Nanobody variants against SSC5D

Target, soluble scavenger receptor cysteine-rich domain-containing protein SSC5D: MTTSITETGVLVGSTTRCSGRVEVFHSGQWGTVCDYDWDLSDAEVVCRQLGCREALSAPGDAHFGQGSGVIWLNNVLCGGTESTLMDCQHQGFGIHNCGHQDDAGVVCKHMCTNGKYN

Starting nanobody, numbered sequentially along the chain: QLQLVESGGGLVQAGGSMRLSCAASRNIDYLYGGWHRQAPGKQRELVAKIATILILVADSVKGRFTISRDNTKNTVYLQMNSLKVEDTAVYYCAAYERSIRYVYWGQGTQVTVSS

Co-folded model of the target and the binder:
Amino acid sequence: MTTSITETGVLVGSTTRCSGRVEVFHSGQWGTVCDYDWDLSDAEVVCRQLGCREALSAPGDAHFGQGSGVIWLNNVLCGGTESTLMDCQHQGFGIHNCGHQDDAGVVCKHMCTNGKYN
Amino acid sequence: QLQLVESGGGLVQAGGSMRLSCAASRNIDYLYGGWHRQAPGKQRELVAKIATILILVADSVKGRFTISRDNTKNTVYLQMNSLKVEDTAVYYCAAYERSIRYVYWGQGTQVTVSS
């Protein structure tokens, strides 16, 4: 498995750096994002934040595997133009009624694939 | 399949008001929806979104446009007040089906604001 890391976010559970389960760093701990109302606009912000191309999908239901520990974000509502996921609206850190079977992920278009779709 | 039917568009004078409706063809628990618009020669842009709990309204229309939902009718509304000529566009509703994580689009309705 590969992990792509930024200052406040990381993708886990995929063989590429531009797809995986979204984890965010807050209060000294990495935590996951609940997939309730998780959509393509949210994924677009994550993809851009990580230096990837446009978002292709915003899978939920722990598509990239369940995380562990804290679930930091729920009901994330991005317009799609925000610079980071932390700039989007949400319900407050740690406020949710989710389990890790609800962990959210992204699939971003890859940067260099000889001009072909991934 | 989910079909979205927009209604309420048309011609209105600047300063006027108009209400758009977007009805979903089947019952879903909470209609997660939104409105986008596309003016001639421009890219489609988000106007407003209504999710289960939170609402987002684009800065360009904040204070003038209000998004709301009637879950008993599977309908999302866009109330547009203090309309300006630059609000002229084709308005598209979008709805999100959580179970398959898919966004459906309406066919669009023309809103024309005359000075």

All structures and outcomes came from computational prediction, and nothing was measured at the bench.

Variant 1. R101E, in the binder's CDR3, scored far below the starting design, which remained the template. R101 had formed a salt bridge with target D35, hydrogen bonded to the backbone of D35 and W38, and rested against D35, P59 and G60. The mutant could not be placed reliably on the target. Reversing the charge probably turned the attraction to D35 into repulsion.

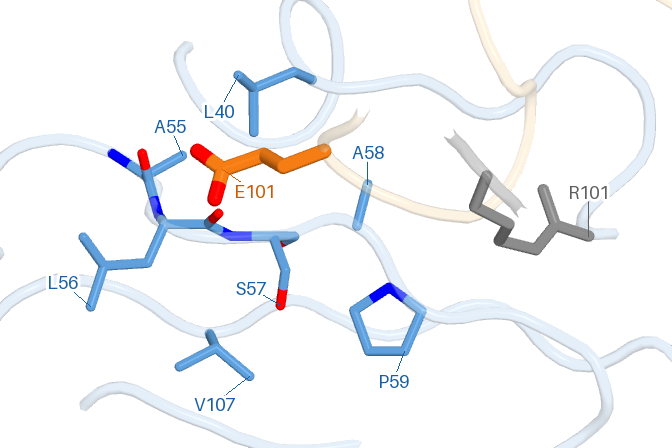
R101E overlaid on the template's pose near target L40, L56, S57 and P59, with the old side chain gray, the new one orange and target residues blue. Throughout, dashed lines are the polar contacts of just the one model drawn; the text goes by what most predictions agree on, which may be fewer bonds.

Variant 2. R98K, also in CDR3, scored below the template. The arginine had paired with target D35 and leaned on Y36, whereas with lysine the binding arrangement was uncertain. Positive charge alone seemed insufficient, perhaps because lysine lacks the reach and multiple hydrogen-bonding directions of arginine's guanidinium group.

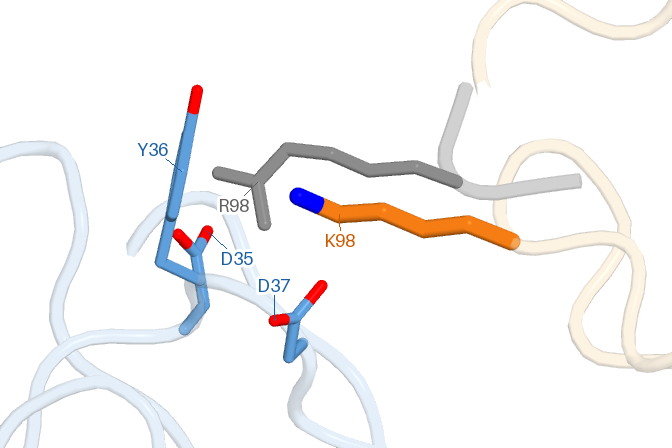
R98K beside target D35, Y36 and D37.

Variant 3. With Y32V in CDR1, the design scored above the template and replaced it. Tyrosine had lain against target D37 and hydrogen bonded to its backbone and to D39; valine kept only the packing on D37. Elsewhere, binder T52 gained packing on target D37, and binder R98 added a salt bridge to target D61 while leaving Y36. Binder Y96 and R101 lost their hydrogen bonds to the target backbone at W38 and D35, respectively. The smaller side chain may have let the neighboring loops settle more favorably against this acidic surface.

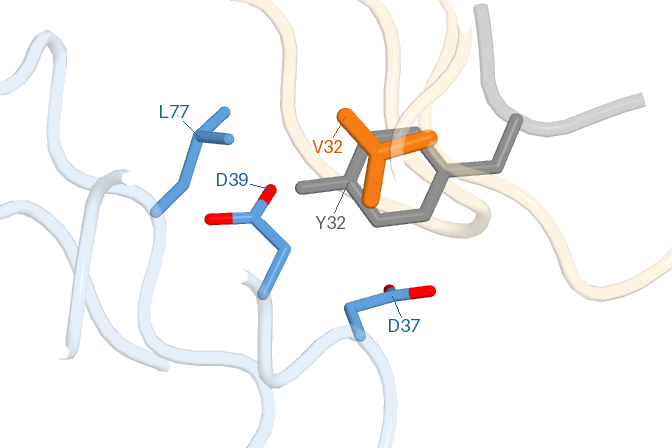
Y32V with target D37, D39 and L77.

Variant 4. The CDR3 mutation R98F scored far below the new template. Arginine by now bridged both target D35 and D61, and no dependable complex emerged with phenylalanine. An uncharged ring cannot pair with either carboxylate, which likely explained the drop.

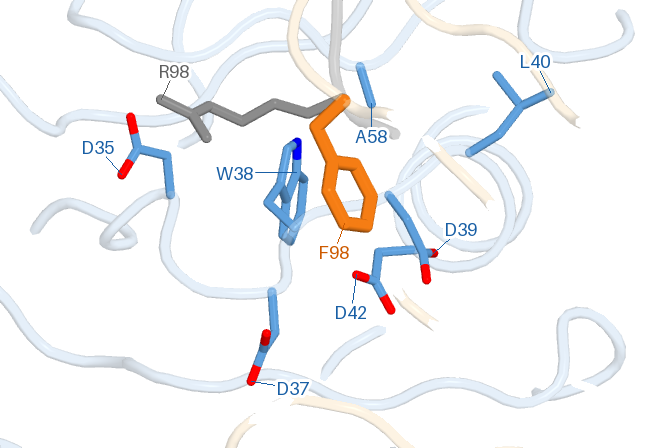
R98F overlaid on the template's pose, among target residues including D35, D37, W38 and D39.

Variant 5. T52Y, in CDR2, also scored far below the template. Threonine had fitted against target D37, hydrogen bonding to it through both backbone and side chain. The tyrosine variant had no well-defined placement. Although tyrosine retains a hydroxyl, it carries it at the far end of a bulky ring, probably unsuited to such a close contact.

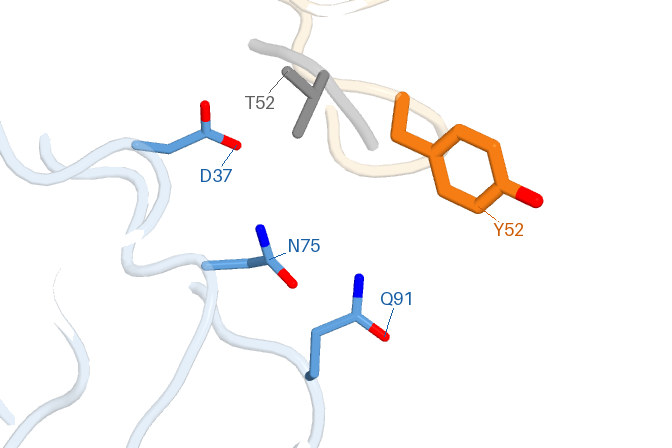
T52Y near target D37, N75 and Q91.

Variant 6. A51G, in CDR2, scored far above the template and was carried forward with Y32V. The alanine methyl had pressed on target D37 and L77, which glycine only grazed. In exchange, binder V32 reached target L77, and binder T52 gained a hydrogen bond to target N75. The methyl may have acted as a spacer that held its neighbors off the surface, and glycine's backbone freedom could also have helped.

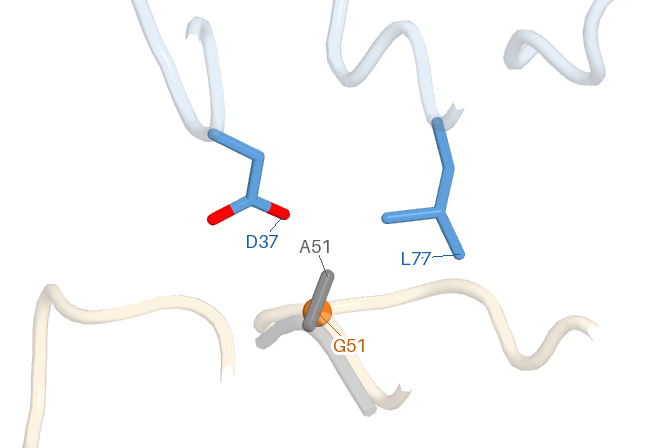
A51G beside target D37 and L77.

Variant 7. Trimming the next CDR2 residue with T52S gave a variant that scored below the template. Serine preserved the hydrogen bonds to target D37 and N75 but lost threonine's packing against D37. Taken with T52Y, this suggested a closely fitted site where both the hydroxyl and the methyl of threonine were useful.

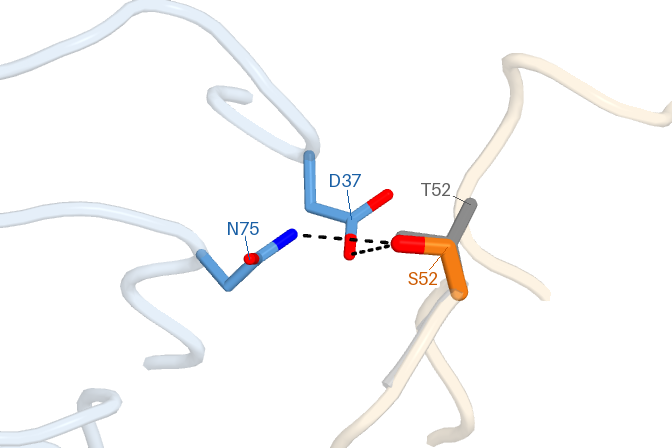
T52S with target D37 and N75.

Variant 8. K49M, in CDR2, scored far below the template. Lysine had made a salt bridge with target D39, hydrogen bonded to S41 and the backbone of C78, and lain along L77. With methionine, the binder's position became unreliable. Methionine offers a similarly long, flexible chain but no charged amine, so the polar contacts at the tip were probably what mattered most.

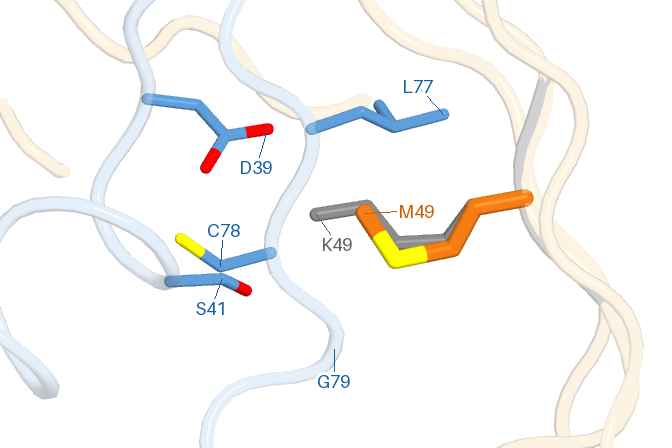
K49M overlaid on the template's pose near target D39, S41, L77, C78 and G79.

Variant 9. The variant carrying S99K in CDR3 scored below the template. Serine had shared a main-chain hydrogen bond with target A58 and also bonded to the backbone of G60. Lysine found no lasting partner. Despite the acidic residues nearby, an extra positive charge apparently could not make up for those short-range bonds.

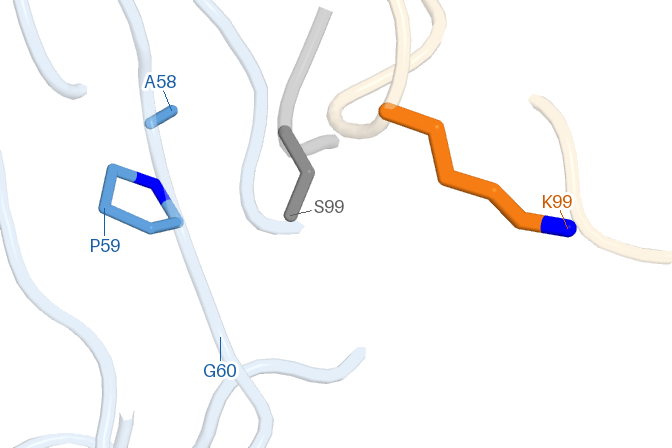
S99K near target A58, P59 and G60.

Variant 10. L54F, in CDR2, scored below the template. Phenylalanine kept leucine's contacts with target L77, Q89 and H90 and extended to N75 and Q91. Binder V32, L56 and Y96 also picked up packing on target D39, G79 and W38, respectively. However, binder V32 and K49 came away from target L77, and binder R98 lost its salt bridge to target D61. The larger ring seemed to widen its own footprint at the expense of more useful contacts elsewhere.

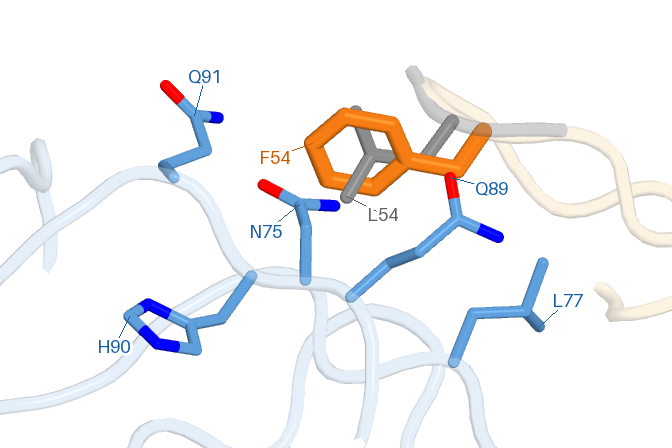
L54F among target N75, L77, Q89, H90 and Q91.

Variant 11. With R98N in CDR3, the design scored below the template. Arginine's salt bridges to target D35 and D61 gave way to faint contact with D35, W38, D39 and A58. Asparagine is polar, but was probably too short, as well as uncharged, to engage the two aspartates.

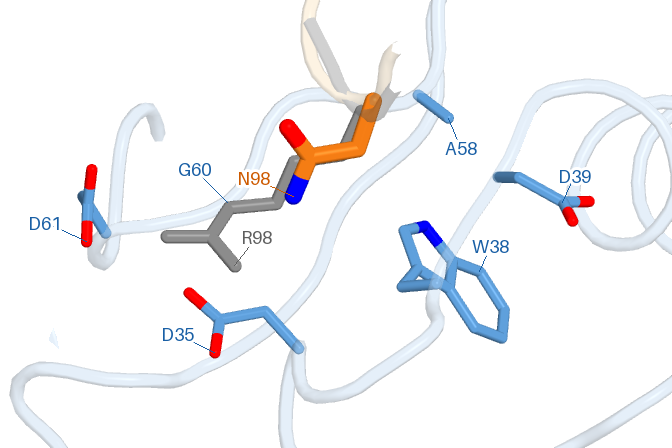
R98N with target D35, W38, D39, A58, G60 and D61.

Variant 12. S99F, in CDR3, scored about level with the template and was not kept. Phenylalanine lost serine's hydrogen bond to target G60, but retained the main-chain bond with A58, added another with W38, and lay against D35, P59 and G60. Binder L56 and R101 gained packing on target Q89 and L40, respectively. Meanwhile, binder K49 lost its salt bridge to target D39, binder I55 its backbone bond to target Q89, and binder R98 its packing on target D35. The gains and losses appeared to cancel.

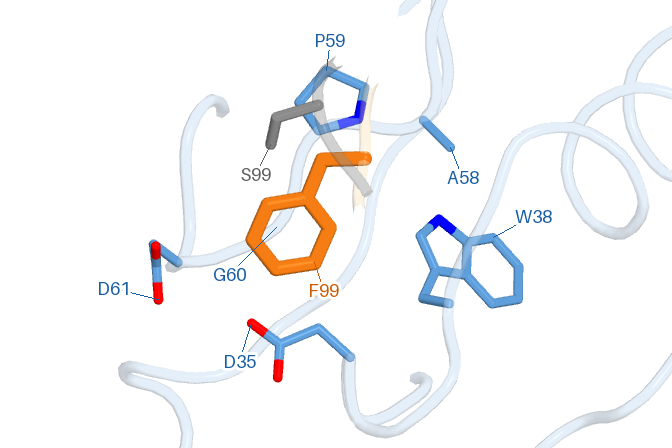
S99F with target D35, W38, A58, P59, G60 and D61.

Variant 13. R98T, in CDR3, scored below the template. Threonine rested on target D37 in place of bridging D35 and D61, and binder R101 gained contact with target L40. As with asparagine, a short neutral side chain seemed a poor substitute for the charge pairing.

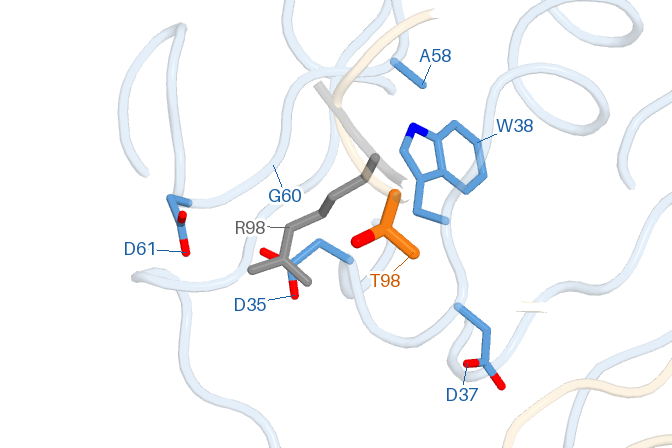
R98T among target residues including D35, D37 and D61.

Variant 14. The binder mutation L56T, in CDR2, scored far below the template. Leucine had packed against target L77. Threonine still did so and added a hydrogen bond to that residue's backbone, while binder R98 gained one to the backbone of target D35. These contacts did not explain the drop. Possibly the smaller, more polar side chain covered the hydrophobic L77 less well.

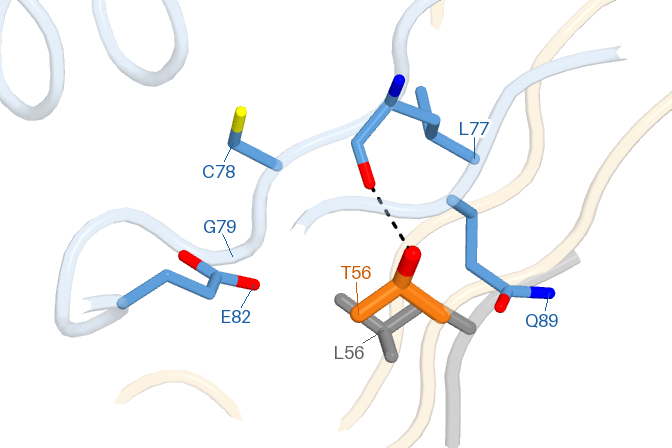
Binder L56T near target L77, C78, G79, E82 and Q89.

Variant 15. R101E, now made in the design carrying Y32V and A51G, scored above the template and was kept. By this stage, the CDR3 arginine no longer paired with target D35 and only skimmed target L40, L56 and S57, as did the glutamate. Binder R98 gained packing on target G60. Unlike in variant 1, there was no salt bridge at position 101 to lose, which probably explained why the reversal was tolerated. The benefit was less clear and may have come indirectly through the seating of CDR3.

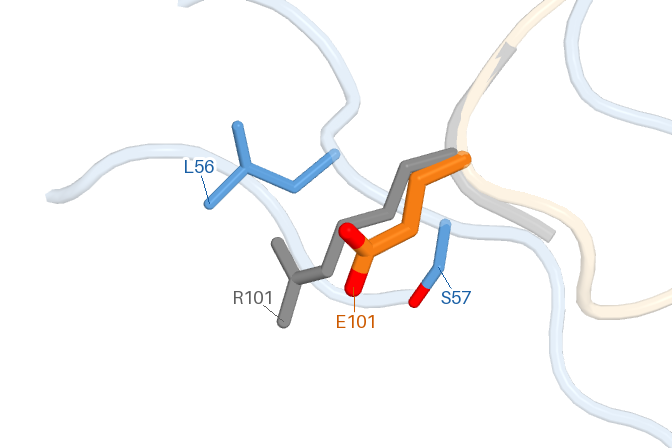
R101E near target L56 and S57.

Variant 16. S99I, in CDR3, scored far below the updated template. Serine's hydrogen bonds to target A58 and G60 disappeared, and isoleucine made no consistent contact. Binder E101 came to rest on target S57, while binder R98 left target G60. Size alone was an unlikely cause, since phenylalanine had been tolerated. Isoleucine's branching next to the backbone may have disfavored the loop shape needed to pair with A58.

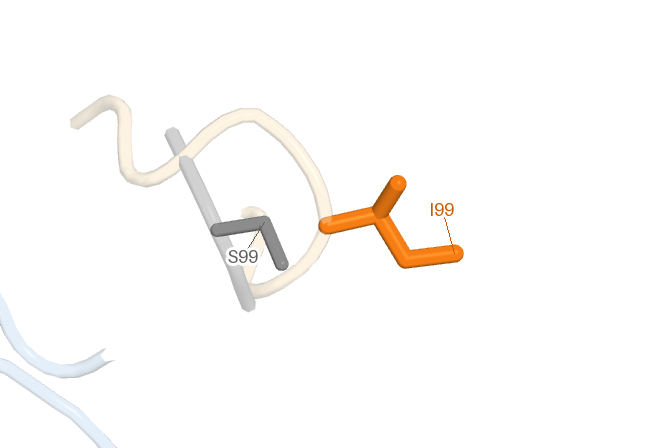
S99I, with the template binder overlaid on the variant's pose and no target residue near enough to draw.

Variant 17. With G51D in CDR2, the variant scored far below the template. Glycine had sat in light contact with target D37 and L77, and aspartate left the complex without a trustworthy arrangement. Where even alanine had been unfavorable, a larger side chain likely caused crowding, compounded by a negative charge beside D37.

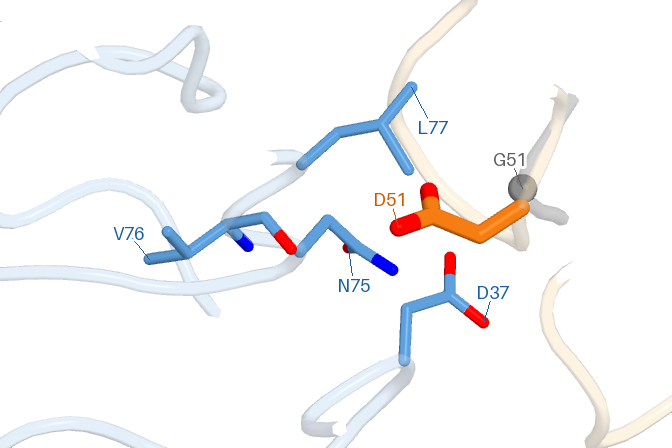
G51D overlaid on the template's pose near target D37, N75, V76 and L77.

Variant 18. Y102L, in CDR3, scored far below the template. Tyrosine had only brushed target L40, and leucine held no persistent contact. So small a change at the interface did not account for the result, although the ring might have supported the shape of CDR3 itself.

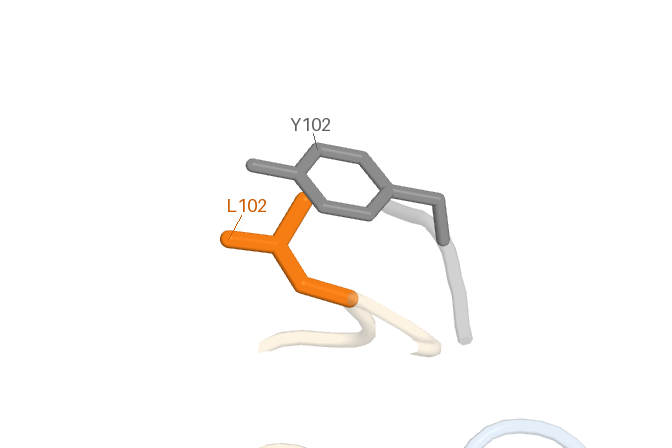
Y102L, with the template binder overlaid on the variant's pose and no target residue near enough to draw.

The best design was variant 15, combining Y32V, A51G and R101E. It scored far above the starting nanobody, and its interface was predicted with confidence.

Final sequence: QLQLVESGGGLVQAGGSMRLSCAASRNIDYLVGGWHRQAPGKQRELVAKIGTILILVADSVKGRFTISRDNTKNTVYLQMNSLKVEDTAVYYCAAYERSIEYVYWGQGTQVTVSS

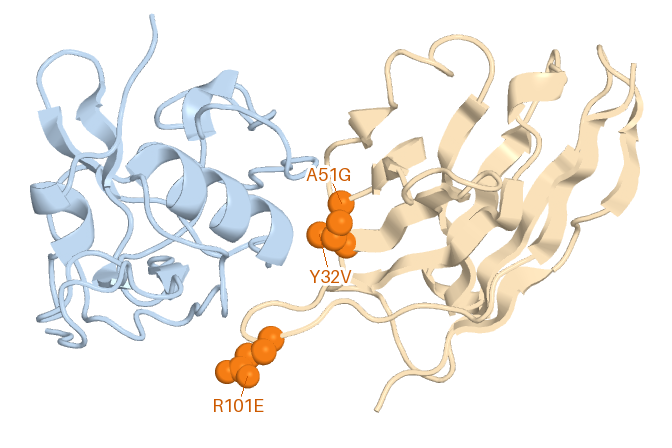
The whole final complex, with the target pale blue, the binder pale orange and the side chains that differ from the start as orange spheres.

The predictions favored a binder that met SSC5D's acidic loops with precisely placed positive charges: lysine at 49 for target D39, and arginine at 98 for target D35 and D61. They also favored a close fit around target D37, N75 and L77, with compact valine at binder position 32, glycine at 51 and hydrogen-bonding threonine at 52. Leucines at binder 54 and 56 covered target L77. At binder 99, serine and phenylalanine, which both kept the main-chain bond to target A58, did about equally well. Binder L46, I53, I55 and Y96 completed the modelled interface but were not varied.

The predictions disfavored adding a side chain at binder 51, aromatic bulk at 52 or 54, removing the charge at 49, threonine at 56, and lysine or isoleucine at 99. Every replacement tried for R98 scored lower, even lysine, and tyrosine was preferred to leucine at 102 despite making little contact. Glutamate at 101 was favored only once the arginine there no longer paired with target D35.